Q: How does a nanobody grip a site where greasy side chains sit among charged ones, spread across helices, strands and loops?

A: It has to cover the nonpolar patches while leaving polar groups with partners or water. The target here is an HTH arsR-type domain-containing protein from a Candidatus Lokiarchaeota archaeon. Every structure and outcome is computed, and none is measured.

Q: These are the sequences, each numbered sequentially along its chain.

Target: MADVPDDYDKFKIIFMNSMILLILNEIFKNETITVSNIGETLDIYPGTILYHLNKLKELNLVRSTKNKAGKKIFLVNIELLKIYNNFFKEPDFSKLLQGI

Starting nanobody: QVQLVESGGGPVEAGGSLRLSCAASGRTSSISNLAWFRQAPGKEREFLSVLRVSDGRTSIADSVKGRFTMSRDPAKITVYLQMNGLKPEDTAVYYCAASYWYGADLSGGALEVDDWGQGTQVTVSS

A model of the two together, with the target as the first chain:
């Protein structure tokens, strides 16, 4: 169990939410994307998207930065996501990770 | 926790070519991107190229586009930097870098480096 996350209970609550899978899929598909664009694509309020993204950032699964054109982009820690996918049965991140 | 070892550097005449290699070992499954940087004396490290491990896509910095090409050995975790048309201003220590952070944008400004190699010296004489 050397790879158990430090905040296991917090991760479990987050990973039981299938919305995280939808949000991460949008991030993987798009080079530049805003919280509003994710919300429009998924028909979900931007505040809800932001809440989940902030939780992912707190867990060091996601970061945001700017490309050389000044557009916001999101980075994902793939190894950490793979570790958590192995501990949680739903939602299943395996298809998302295959595209990586 | 990833070890990166560069090789293939050395002296070369202006107009010549070199191929640098970077072999990764350790927890290589954590690598999302492998990249090449260089640092000339007295200057900051300069991004040159990045390769996304998942699909093999590459991006090359404008300053060396058309002269440098990055590639990967599909049988192992080894990446290469082919350098053609070398100029004295290409003289630098060349570094391999690994990033654990996946991003759809392959621009060098977004690259978050987690591990660096020791570097290999390239010296271009006129």
């Amino acid at each position: 169990m050397a790879d158990v996350p430090d905040d296991y209970d917090k991760f479990k609550i987050i990973f039981m939410n299938s919305m995280i899978l939808l949000i991460l899929n949008e991030i993987f598909k798009n080079e530049t994307i805003t919280v509003s664009n994710i919300g429009e694509t998924l028909d979900i309020y931007p505040g809800t998207i932001l809440y989940h993204l902030n939780k992912l950032k707190e867990l060091n699964l996601v970061r945001s930065t700017k490309n050389k054109a000044g557009k916001k982009i999101f980075l994902v820690n793939i190894e950490l996501l793979k570790i958590y996918n192995n501990f949680f049965k739903e939602p299943d991140f395996s298809k998302l990770l295959q595209g990586i | 926790q990833v070890q990166l070892v560069e090789s293939g550097g050395g002296p070369v005449e202006a107009g010549g070519s070199l191929r640098l290699s970077c072999a990764a070992s350790g927890r290589t499954s954590s690598i999302s991107n492998l990249a090449w940087f260089r640092q000339a004396p007295g200057k900051e490290r300069e991004f040159l190229s990045v390769l996304r491990v998942s699909d093999g896509r590459t991006s090359i910095a404008d300053s060396v586009k058309g002269r440098f090409t990055m590639s990967r050995d599909p049988a192992k975790i080894t990446v290469y930097l082919q350098m053609n048309g070398l100029k004295p201003e290409d003289t630098a220590v060349y570094y391999c870098a690994a990033s654990y952070w996946y991003g759809a944008d392959l621009s060098g400004g977004a690259l978050e480096v987690d591990d660096w190699g020791q570097g290999t010296q390239v010296t271009v004489s006129s």

Is it correct that G103S, in CDR3, outperforms the start in predicted binding?

A: Correct, and it becomes the running best. Glycine only grazes target F74 and L75; serine also brushes I73, while binder E112 gains contact with L75. Such light contacts explain little, though serine may steady the loop.

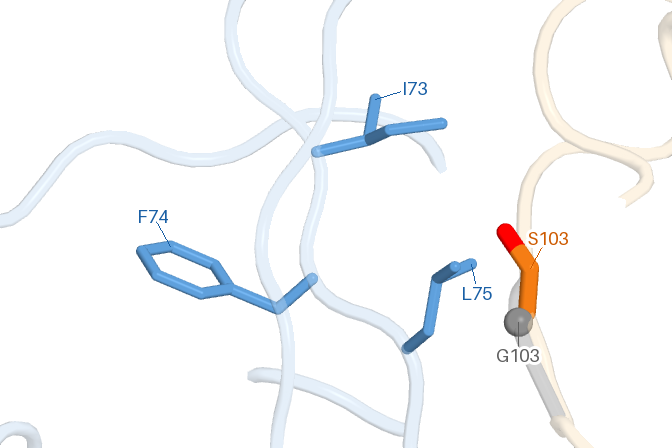
G103S beside target I73, F74 and L75, with the old side chain gray, the new one orange and target residues blue. The close-ups each come from a single predicted structure, whose polar contacts are dashed; the text counts only contacts that most of the models share.

Q: Does A104K, next along CDR3, improve predicted binding over the running best?

A: Yes, and the edit is kept. Alanine rests against target E31 alone. The longer lysine lies along K29, N30 and E31 and hydrogen-bonds to the K29 backbone, which plausibly accounts for the gain.

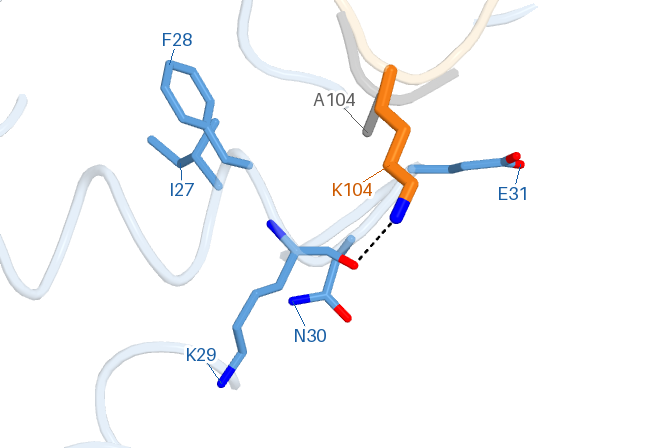
A104K with target K29, N30 and E31.

Q: Is W101F+E112V, both in CDR3, likely to make the binder stickier?

A: No, likely far less sticky, and no reliable pose emerges. Tryptophan spans target N60 through R63 and L75 through N77, while glutamate forms a salt bridge with R63. A smaller ring may cover that patch poorly, but this design cannot separate the edits.

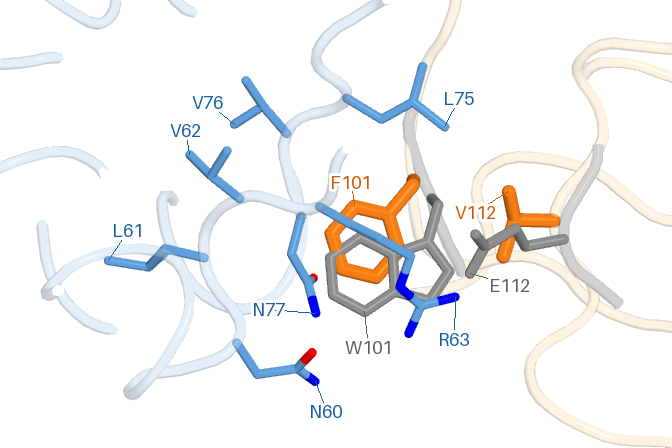
W101F+E112V with target N60 through R63 and L75 through N77.

Q: What does E112F alone do to the predicted strength of the complex?

A: Nothing notable, so the running best stands. The salt bridge to target R63 and the contact with L75 give way to a ring lying against R63. That packing apparently compensates for the lost charge pair.

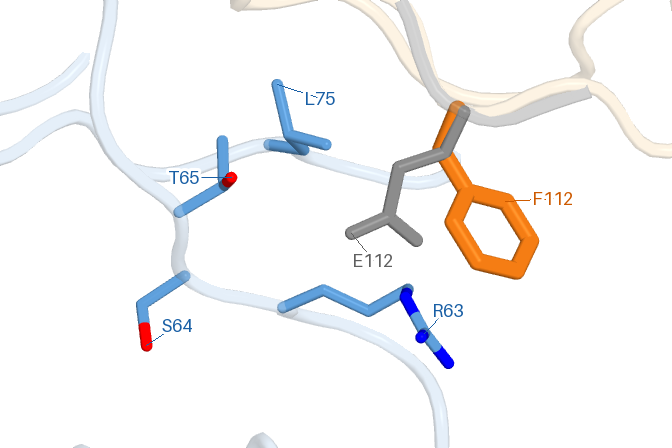
E112F near target R63 and L75.

Q: Does S32M, in CDR1, outperform the running best in the predictions?

A: No, it underperforms and is dropped. Methionine presses against target I78, which serine scarcely reaches. But binder W101 loses target L61, and a hydrogen bond to target E79 shifts from binder S29 to S30. The extra bulk may disturb its neighbors.

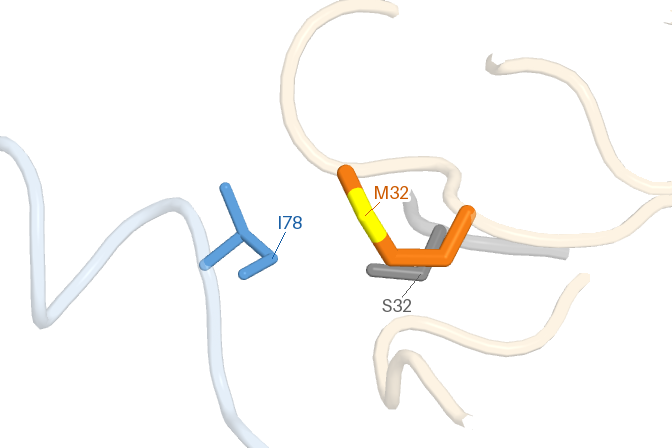
S32M beside target I78.

Q: Does Y100V+E112F, both in CDR3, improve predicted binding?

A: Yes, greatly, and both edits carry forward. Tyrosine only skims target V76 through I78, whereas valine contacts E79 and makes a backbone-to-backbone hydrogen bond with I78. Binder F112 trades the salt bridge for packing on target R63 and L75, and binder S29 gains a backbone hydrogen bond with target K82. Since E112F alone is neutral, valine probably drives the gain by letting the main chain approach, though the edits may cooperate.

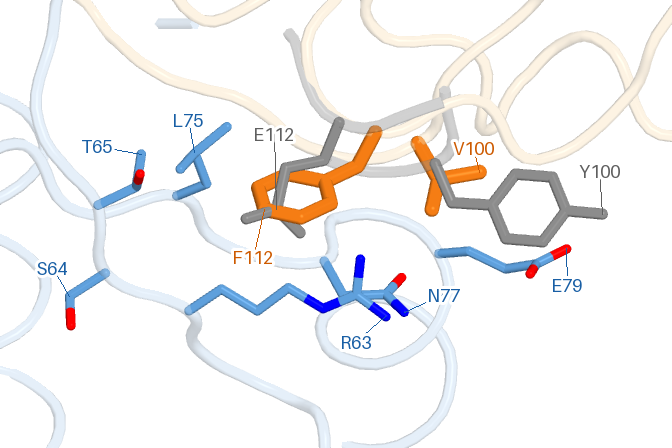
Y100V+E112F with target R63, L75, N77 and E79.

Q: Is S54T+F112L, in CDR2 and CDR3, likely to make the binder stickier?

A: No, likely less sticky, and neither is kept. Threonine touches target I100 just as serine does, while leucine keeps L75 but loses R63. The backbone bonds with target I78 and K82 also disappear. Either edit could be responsible.

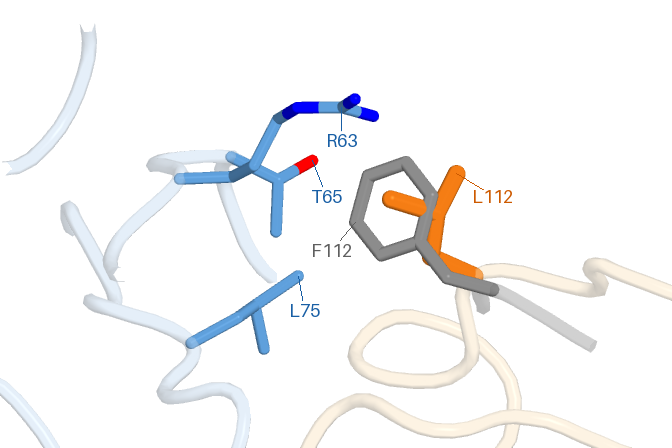
F112L near target R63, T65 and L75.

Q: What does S29V+V100A, in CDR1 and CDR3, do to the modelled complex?

A: It weakens it sharply and is dropped. Binder residue 29 loses its bond with target K82 and merely grazes E79. Alanine at 100 loses the I78 backbone bond and the E79 packing. Smallness alone may not suffice there, although S29V clouds that inference.

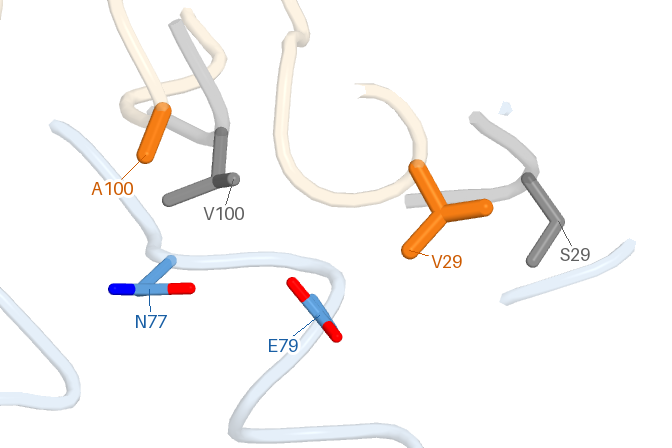
S29V+V100A near target N77 and E79.

Q: Is it correct that S32M outperforms the present running best in predicted binding?

A: Incorrect; it underperforms badly and is set aside. Serine already sits against target I78 here, so methionine gains no new partner. The backbone bonds with target I78 and K82 vanish, suggesting that it nudges the loops out of position.

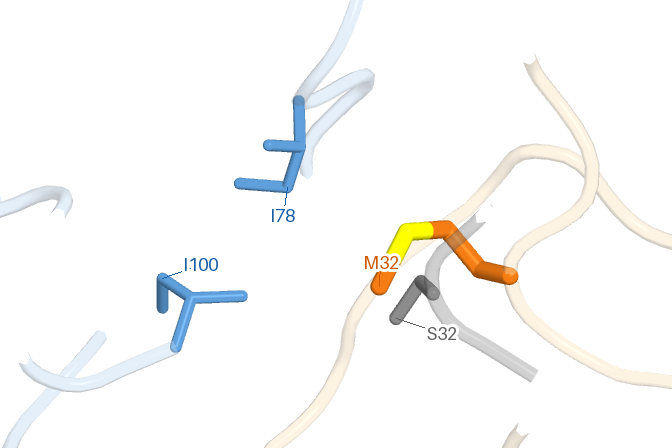
S32M with target I78 and I100.

Q: Does L111K, in CDR3, improve predicted binding?

A: No, binding is on a par, and leucine stays. It lightly touches target T65 and I73, while lysine settles against T65. This position seems peripheral enough to tolerate a charge.

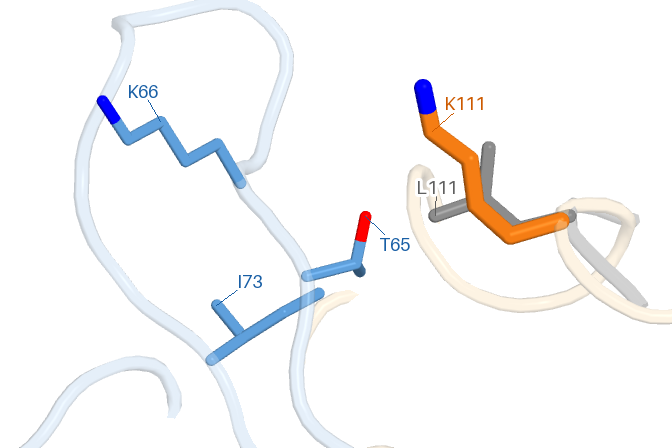
L111K near target T65, K66 and I73.

Q: Is S32M+G109E, in CDR1 and CDR3, likely to make the binder stickier?

A: Yes, likely stickier, and the pair joins the running best. Residue 32 still contacts target I78. Glycine 109 has no lasting partner, but glutamate lies against target N67 and K68, even as binder D105 loses its hydrogen bond to N67. Because S32M alone hurts this same design, G109E appears to supply the benefit. Its charge may suit the nearby lysine, although no salt bridge is predicted.

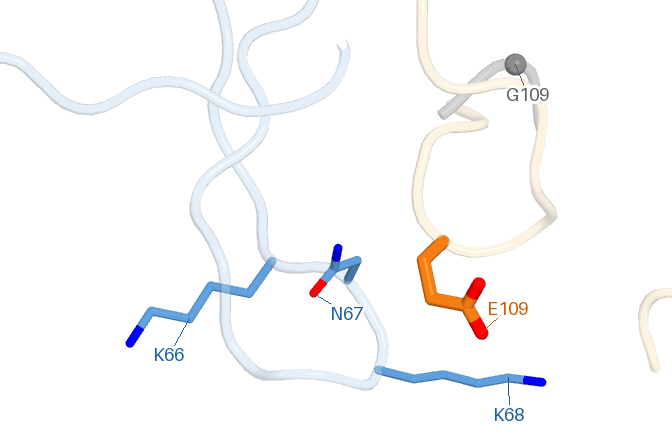
G109E with target K66, N67 and K68, with the old binder laid onto the new pose.

Q: What does Y102I, in CDR3, do to the predicted strength of the complex?

A: It weakens it severely, leaving no trustworthy pose, so tyrosine stays. Its ring nestles against target F28, I78 and I100 while its backbone bonds to that of V76. Isoleucine is greasy too, but probably too short and branched to fill that space.

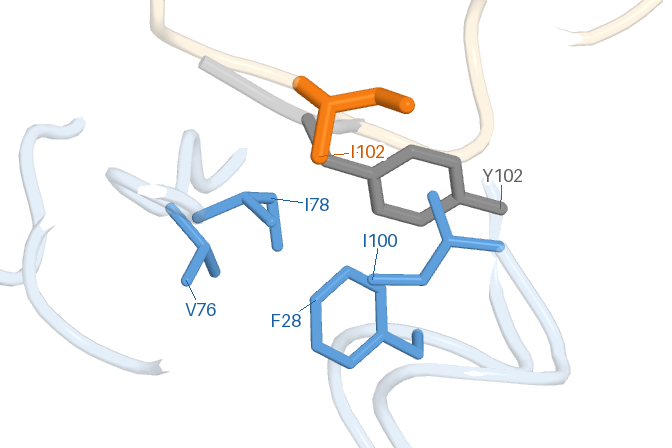
Y102I among target F28, V76, I78 and I100.

Q: Does S30T+D105Y, in CDR1 and CDR3, outperform the running best in the predictions?

A: No, it underperforms and is dropped. Threonine keeps serine's contact with target E79. Tyrosine removes aspartate's like-charge encounter with target E31, keeps contact with E31 and I73, and hydrogen-bonds to N67. That looks favorable, but binder V100 loses target E79, and neither edit can be singled out.

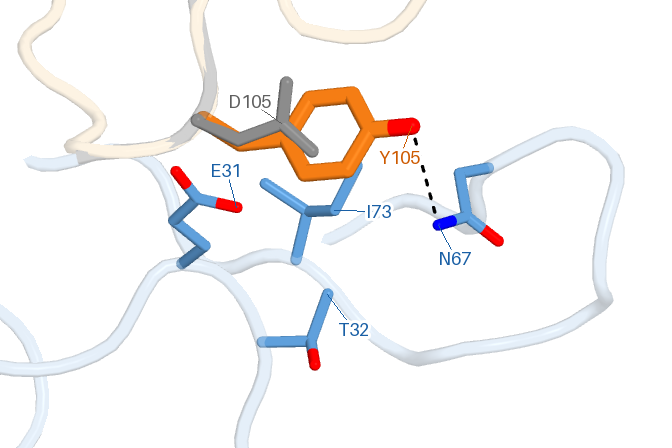
D105Y with target E31, N67 and I73.

Q: Does the CDR3 reversal K104A improve predicted binding?

A: No, binding declines, so lysine stays. Alanine still touches target N30 and E31 but loses both the packing and the hydrogen bond at K29. This supports the idea that lysine's reach matters.

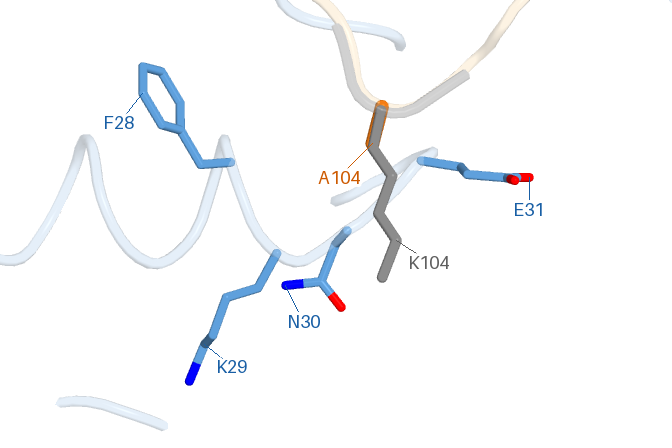
K104A beside target K29, N30 and E31.

Q: Is W101E+S103H, both in CDR3, likely to make the binder stickier?

A: No, likely far less sticky, with no dependable pose, and both are discarded. Glutamate replaces the broad ring covering target V62, L75, V76 and their neighbors, where burying a charge could be costly. Histidine may also crowd a spot where serine just brushes target E31 and I73 through L75. Their effects cannot be separated.

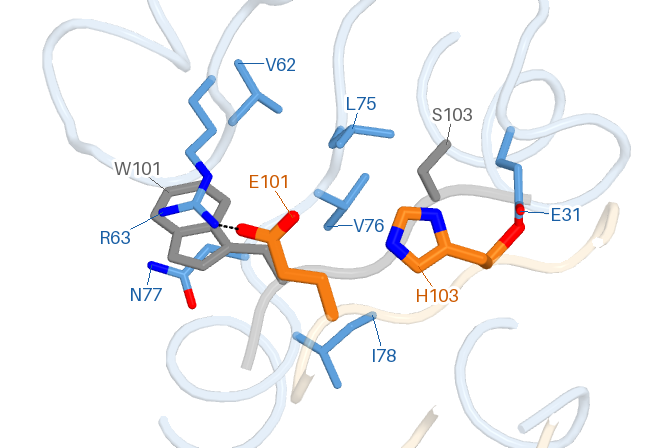
W101E+S103H with target E31, V62, R63, L75 and V76.

Q: What does A110P, in CDR3, do to the modelled complex?

A: It weakens it greatly and is dropped. Alanine leans on target I73, while proline finds no stable contact. Despite some gains nearby, binder V100 loses its hold on target I78 and E79, and binder K104 its packing on target K29. Proline's constrained backbone may reshape the loop.

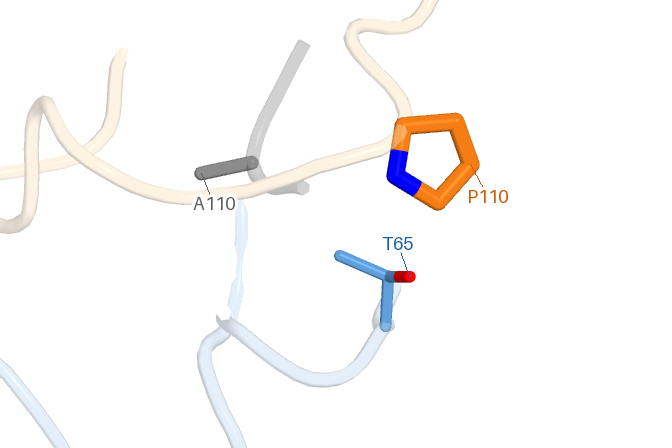
A110P near target T65, with the old binder laid onto the new pose.

Q: Is it correct that S30V, in CDR1, outperforms the running best in predicted binding?

A: Incorrect; it underperforms, and serine stays. Both side chains contact target E79, and binder S54 even gains a hydrogen bond to the target's I100 backbone, so the contacts do not explain the decline. Branching may fit poorly here, as the design containing S30T also falls behind.

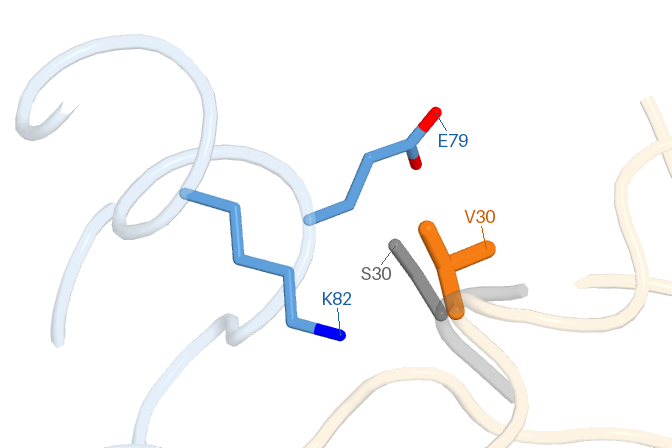
S30V near target E79 and K82.

Q: Which design is best overall?

A: The one carrying S32M+Y100V+G103S+A104K+G109E+E112F. It is predicted to bind far better than the start, with a confidently modelled interface.

Final nanobody: QVQLVESGGGPVEAGGSLRLSCAASGRTSSIMNLAWFRQAPGKEREFLSVLRVSDGRTSIADSVKGRFTMSRDPAKITVYLQMNGLKPEDTAVYYCAASVWYSKDLSGEALFVDDWGQGTQVTVSS

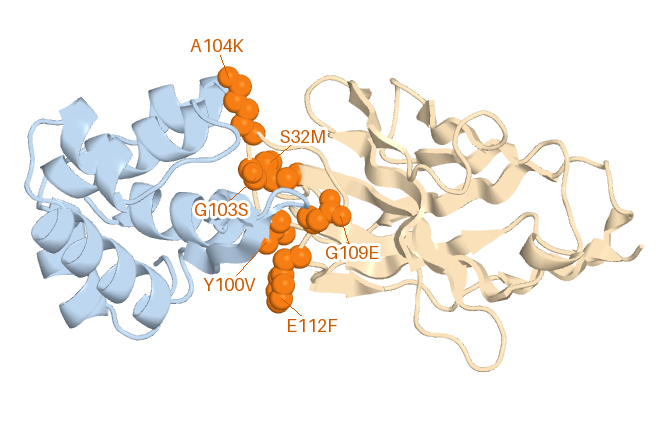
The final complex, with the target pale blue, the binder pale orange and side chains that differ from the start as orange spheres.

Q: What does this target want from a binder?

A: The predictions favor a CDR3 with large aromatics at its center: binder W101 across the target patch around V62 and L75, and Y102 against target F28, I78 and I100. They favor compact valine at binder 100, with backbone bonds from 100 and 102 to target I78 and V76. Around that core, they favor serine at binder 103, a long hydrogen-bond donor at 104 reaching target K29, and glutamate at 109 beside target N67 and K68. Binder 112 accepts a ring or an acid against target R63, and 111 tolerates lysine.

The predictions disfavor replacing Y102 with isoleucine, putting proline at 110 or valine at 30, and adding methionine at 32 without G109E. Both designs that replace W101 also fare badly, though each carries a second edit. An added contact seems to help little if it pulls the central loop out of place.